Client: What is the target, and where does the antibody sit?

Consultant: It is a GNAT family acetyltransferase from Pseudomonadota. The modelled site centers on a helix and the loop before it, with nearby strands and both ends of the chain contributing.

Client: Here is the target: MLQRTPLATEAMYLMMRRVFADMGYRRYEWKCDALNAPSRAAATRLGFQFEGIFRQALVYKGRNRDTAWFSIIDAEWPALQTAFEKWLAPENFDKDGQQIRRLADFR

And the starting Fv: VH: QVQLVQSGAEVKKPGASVKVSCKASGYTSKYYFINWVRQAPGQGLEWMGDIDFHDGELQYDKKFQGRVTMTRDTSISTAYMELSRLRSDDTAVYYCARVEDESDDYYDFDVWGQGTTVTVSS VL: DIQMTQSPSFLSASVGDRVTITCRASQGISSYLAWYQQKPEKAPKRLIYAADRLASGVPSRFSGSGSGTEFTLTISSLQPEDFATYYCQQGSYFPITFGQGTKLEIK

Folding the sequences together gives this model.
Amino acid sequence: MLQRTPLATEAMYLMMRRVFADMGYRRYEWKCDALNAPSRAAATRLGFQFEGIFRQALVYKGRNRDTAWFSIIDAEWPALQTAFEKWLAPENFDKDGQQIRRLADFR
Amino acid sequence: QVQLVQSGAEVKKPGASVKVSCKASGYTSKYYFINWVRQAPGQGLEWMGDIDFHDGELQYDKKFQGRVTMTRDTSISTAYMELSRLRSDDTAVYYCARVEDESDDYYDFDVWGQGTTVTVSS
Amino acid sequence: DIQMTQSPSFLSASVGDRVTITCRASQGISSYLAWYQQKPEKAPKRLIYAADRLASGVPSRFSGSGSGTEFTLTISSLQPEDFATYYCQQGSYFPITFGQGTKLEIK
């Protein structure tokens, strides 16, 4: 489960920065159970775009499970990088460690 | 302050269709989900489906698959729910509701529209 | 689908009482549980999210607890404006599902 903690969000940011800036890749992928509501919300929060459903991609507890696929592409990364950096800045967190502005507000 | 403002009440005959609008007013991003939830008279809440306002991705409850169409128009901050082949047991108040998590990636509804009454009768 | 069962369905209480409403999920939903208050002819209003976090603007007499399959909404000292119907809602997996509701009435 992904959460909006500064640590979790920073870890995702650093991985994406490595992929796009350091390795020169054109896309970064996210996949989840199509029925997992928190994971779909997390993908949207992090700026991923939905691409499609792989039907019956897995068997889980005796039932077929569809996989939802999302991506960020290289053309989208510069704006997302700026939003992540602004969101992660120390001034965006209060004394209790709570965000002042949401990640989506910087995009 | 964000508000969801829905279109007005509708009276329909069985077999017809209804399209309810839900306009987000106030300052908001496009990174949220609009959910549709209905409530028949004297009954509880029934989730119908959602749409990701950002990319248009959909989830429908199986009960409504094939009869419901959810869309959005990002230029006017408006989501739509259309229900076809109406039956008398579709008589209900239809709510739109927003998922926007304040602290984590939770899927619950922080803002609700005022509701749109749809009456299906002969 | 995850079935949500509330108990009790009806509750009669006096101003000042401590009331407890429970909600049971048919399978584990971690802390992906919200509570709503609904007054006649009004839209629901979120009280609690993430099982135990108070929504903005909600009086501190409301509290939530629980995880997994068992959850509780508590009103520590009932006020006249608290007479309403209460719903729990799971947000772990689609389809999103609600409890059947608990109507809280004045004794």

Consultant: Numbering is sequential along each chain, and antibody residues carry VH or VL. All structures and binding effects here are computed, not measured.

Client: What does VH D101P in CDR-H3 do?

Consultant: It is predicted to stabilize the complex greatly, giving the best design so far. Aspartate's backbone hydrogen bond to target R4 gives way to proline resting against target A41 and R45, and VH Y27 now reaches target R102. Proline may both stiffen the loop and fit the helix surface.

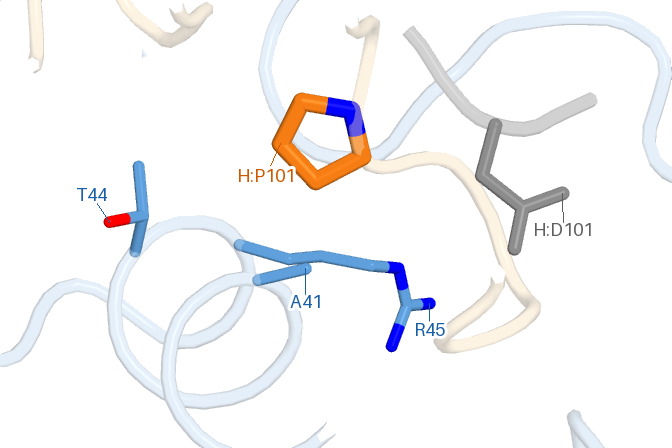
VH D101P by target A41, T44 and R45, with the old binder overlaid on the new pose (old side chain gray, new orange, target blue). These views use one predicted model apiece and draw its polar contacts as dashes; the discussion ignores those that don't recur across predictions.

Client: Building on that, VL I96M in CDR-L3?

Consultant: Predicted binding is essentially unchanged, so isoleucine stays. Either side chain only grazes target A37.

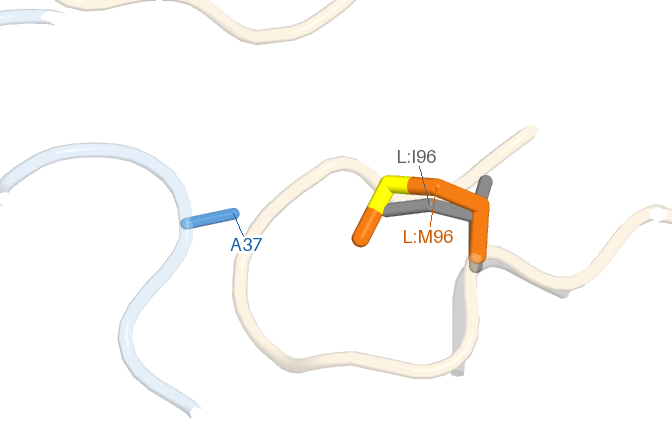
VL I96M near target A37.

Client: What about VH Q59M with VL G91Y?

Consultant: The calculation disfavors the pair, and it is dropped. Methionine cannot keep glutamine's hydrogen bond to the target A34 backbone, while tyrosine, like glycine, hardly meets target A37 and P38. The lost bond is a plausible cause, but neither mutation is isolated.

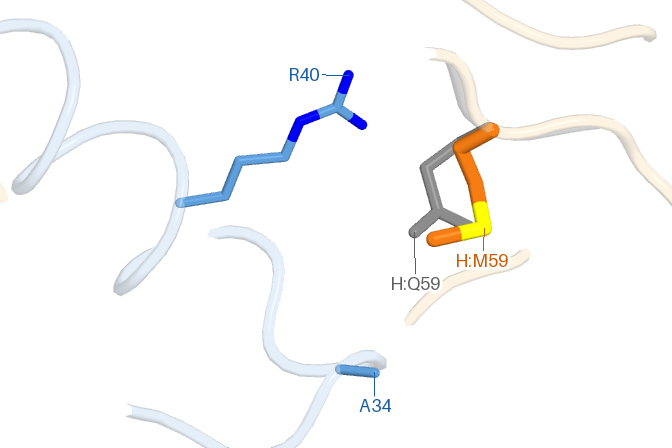
VH Q59M near target A34 and R40.

Client: And VH F33I with VL I96F?

Consultant: The predicted effect is strongly negative, and neither is kept. No reliable binding pose emerges. VH F33 in CDR-H1 had covered target A41 and T44; losing that ring could be responsible, as could added bulk at VL 96.

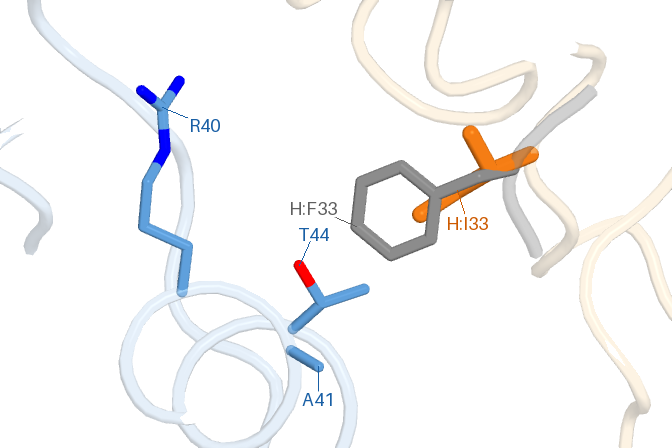
VH F33I with target R40, A41 and T44.

Client: How does VH Y27T with VL F94I fare?

Consultant: The predicted effect is neutral, so neither carries forward. Threonine gives up hydrogen bonds to target R102 and D105. Isoleucine loses packing against target A37 and R40 but retains the backbone bond to target L35, which may matter more.

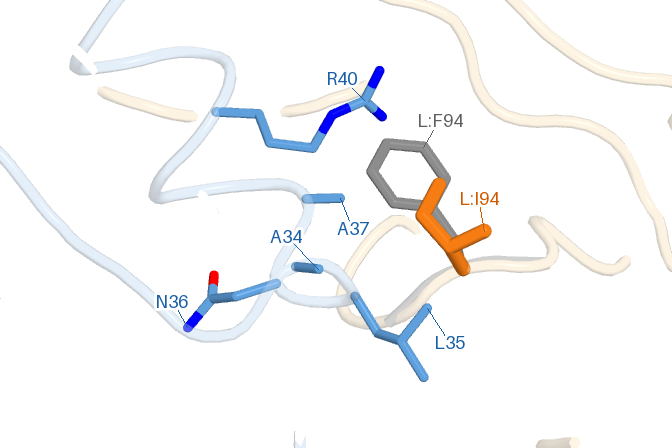
VL F94I beside target L35, A37 and R40.

Client: What about VL F94R?

Consultant: It is predicted to destabilize the complex severely and is rejected. The antibody can no longer be placed with confidence. Phenylalanine lay against target L35, A37 and R40, so arginine probably brings positive charge into a largely nonpolar spot beside another arginine.

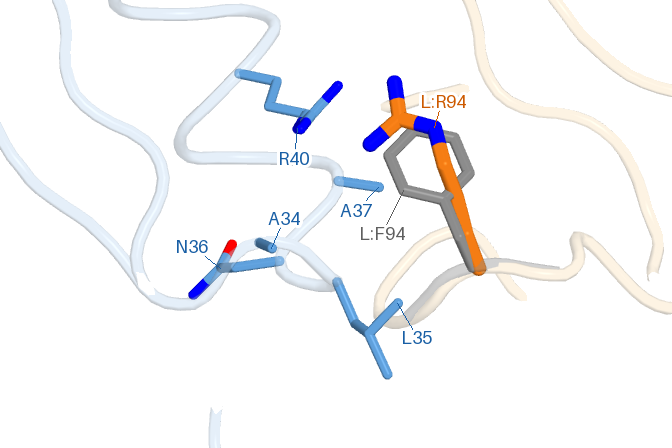
VL F94R overlaid on the earlier pose, near target L35, A37 and R40.

Client: And VH H54N with VH Y106S?

Consultant: Predicted binding is improved, making this the best design so far. VH 54 loses a faint contact with target Q49, and VH 106 still just brushes target A41. Nearby, VH E102 trades a backbone hydrogen bond to target R45 for a bond to target Q99. These contacts do not clearly explain the gain.

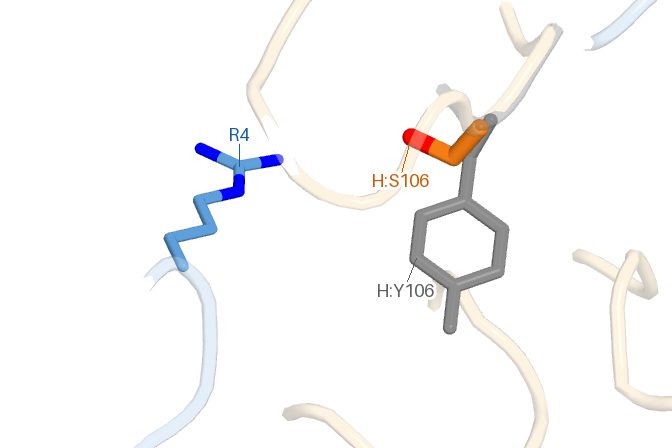
VH Y106S with target R4.

Client: What happens with VH Y107W and VL Y49E?

Consultant: The calculation has no real preference, so both are left out. Tryptophan extends packing from target A37 to R40, and the framework glutamate replaces packing against target R4 with a salt bridge. Extra contacts need not bring a net benefit.

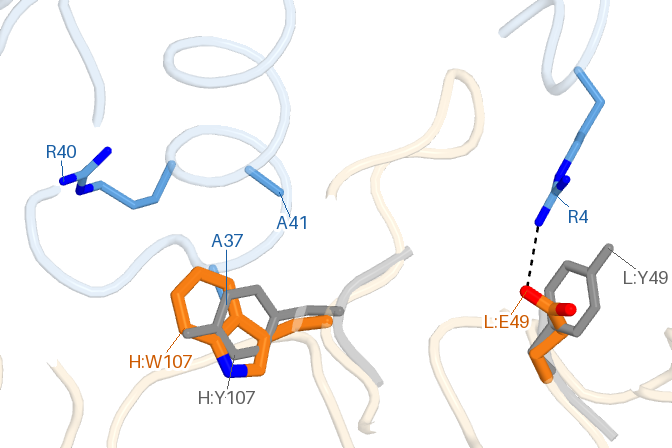
VH Y107W and VL Y49E with target R4, A37 and R40.

Client: How about VH Y27F with VL F94L?

Consultant: This variant is favored by the calculation and becomes the best design so far. Without its hydroxyl, VH 27 releases target D105, while VH T28 gains hydrogen bonds to target R102 and D105, and VH N54 to target Q49. Leucine keeps the backbone bond to target L35 and, unlike isoleucine, still leans on target R40. Either mutation could supply the gain.

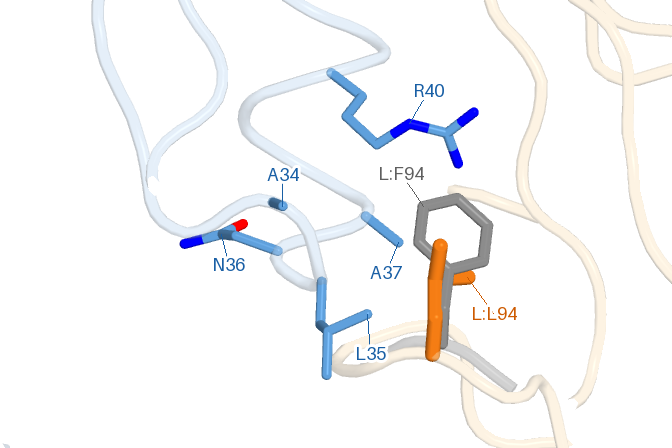
VL F94L beside target L35, A37 and R40.

Client: And VL Y49E alone?

Consultant: Predicted binding is about the same, and tyrosine stays. A marginal contact with target R4 becomes a salt bridge, perhaps offset by the cost of taking water away from both charges.

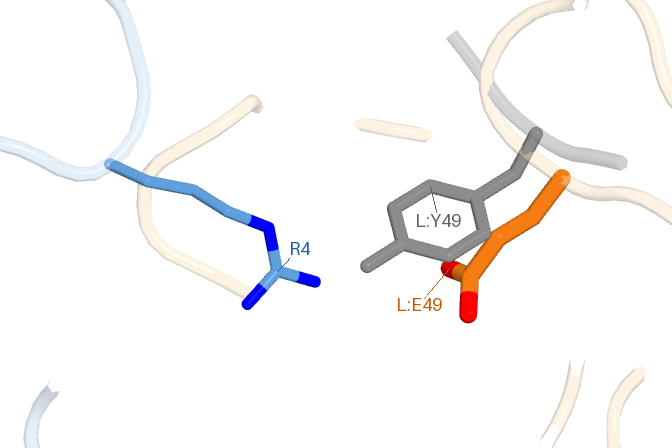
VL Y49E near target R4.

Client: What of VH S103P with VH D105G, both in CDR-H3?

Consultant: Together they leave predicted binding unchanged and are not adopted. Proline exchanges serine's hydrogen bond to the target R4 backbone for contact with target R45, while glycine loses most of the contact with target P38. Gains and losses may cancel.

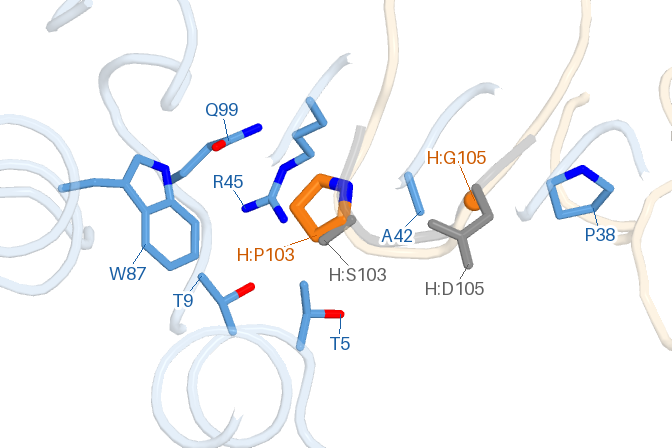
VH S103P and VH D105G with target P38, A42, R45 and W87.

Client: What does VH F33Y do?

Consultant: Predicted binding is reduced, so phenylalanine remains. Tyrosine adds hydrogen bonds to target T44 and the R40 backbone, but packing against target A41 disappears, as does the bond from VH Q59 to target A34. Accommodating the hydroxyl may disturb a close fit.

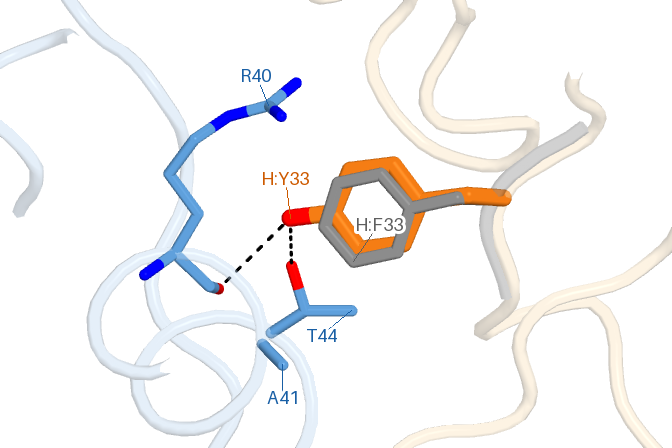
VH F33Y against target R40, A41 and T44.

Client: And VL R53Q in CDR-L2?

Consultant: Its predicted effect is neutral, and it is set aside. Arginine's hydrogen bond and packing with target Q3 give way to a bond to the target L2 backbone, suggesting an adaptable edge.

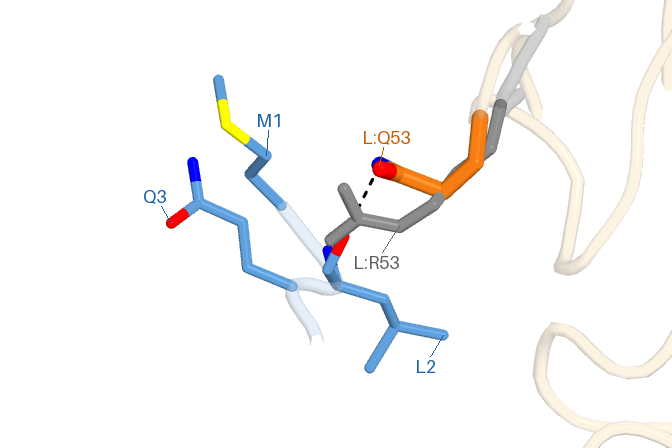
VL R53Q near target M1, L2 and Q3.

Client: How does VH D50E with VL G91F do?

Consultant: The calculation strongly disfavors this variant, which has no dependable pose and is discarded. VH D50 had formed a salt bridge with target R40. The longer glutamate might misplace that charge, or phenylalanine might crowd the space near target A37 and P38; the two cannot be separated.

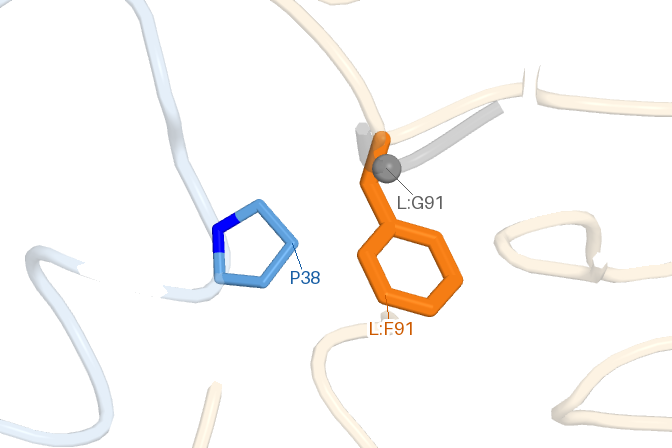
VL G91F near target P38.

Client: What about VL L94P?

Consultant: Predicted binding is greatly reduced, so leucine stays. Proline still touches target L35, but the backbone bond to it is gone, along with packing against target R40 and the bond from VH Q59 to target A34. Proline's lack of a backbone NH is a likely cause.

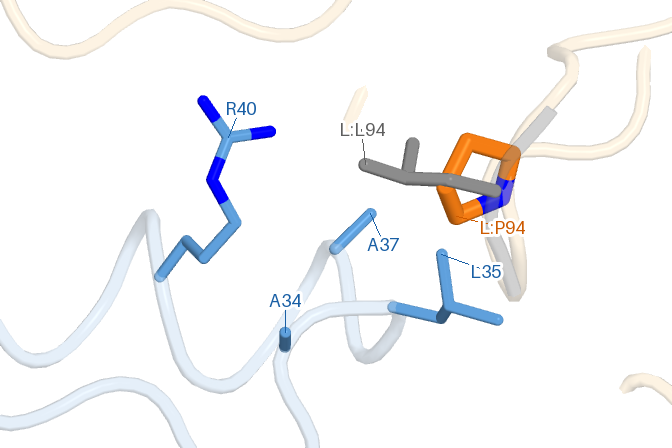
VL L94P beside target A34, L35 and R40.

Client: And VL R53E?

Consultant: It is neither favored nor disfavored, and arginine is retained. Glutamate leaves target Q3 for a salt bridge with target R4. Positive, neutral and negative side chains thus fare alike here.

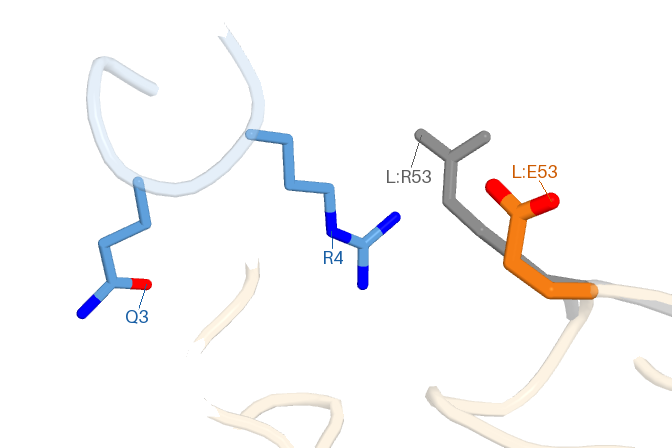
VL R53E near target Q3 and R4.

Client: What happens with VH D52N and VH S103Q?

Consultant: The pair is predicted to stabilize the complex and is kept. Asparagine preserves the hydrogen bond to target T44. Where serine bonded to the target R4 backbone, glutamine bonds to that of T5 and lies against target R4, R45 and W87. Its longer reach may help, though removing the charge at VH 52 could too.

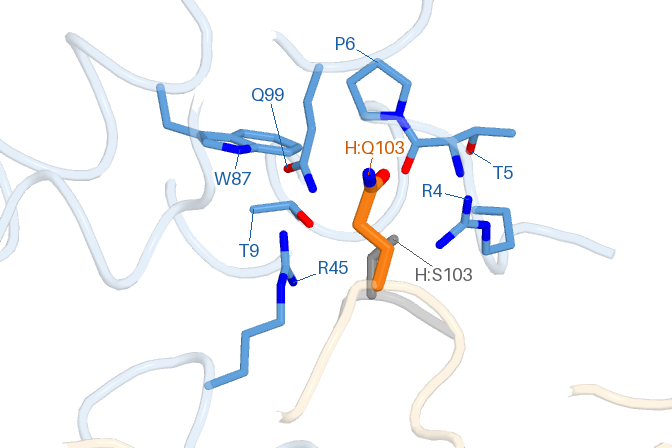
VH S103Q among target R4, T5, R45 and W87.

Client: Which design is best overall?

Consultant: That one, with predicted binding far better than the start and a confidently modelled interface. It carries VH Y27F, D52N, H54N, D101P, S103Q and Y106S, plus VL F94L.

Its sequence is: VH: QVQLVQSGAEVKKPGASVKVSCKASGFTSKYYFINWVRQAPGQGLEWMGDINFNDGELQYDKKFQGRVTMTRDTSISTAYMELSRLRSDDTAVYYCARVEPEQDDSYDFDVWGQGTTVTVSS VL: DIQMTQSPSFLSASVGDRVTITCRASQGISSYLAWYQQKPEKAPKRLIYAADRLASGVPSRFSGSGSGTEFTLTISSLQPEDFATYYCQQGSYLPITFGQGTKLEIK

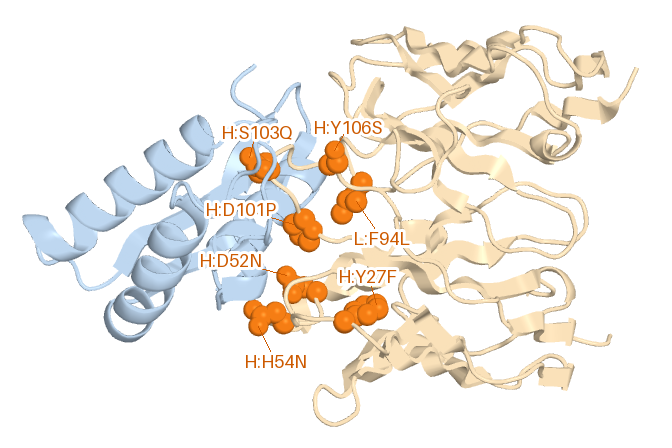
The final complex, with the target pale blue, the binder pale orange and side chains that differ from the start as orange spheres.

Client: So what does this target want from a binder?

Consultant: The predictions favor nonpolar cover over target A41, T44 and R45, from phenylalanine at VH 33 and proline at VH 101. VL 94 is best hydrophobic, with its backbone free to bond to target L35.

Around that core, the favored design pairs VH D50 and E57 with target R40, VH E100 with target R102, and VH D104 with target R4. Amide side chains at VH 52, 59 and 103 supply hydrogen bonds.

Avoid arginine or proline at VL 94 and tyrosine at VH 33. Be wary of aromatics at VL 91 and of VH F33I, D50E and Q59M, though these are disfavored only in pairs. Extra salt bridges to target R4 from VL 49 or 53 bring no predicted gain.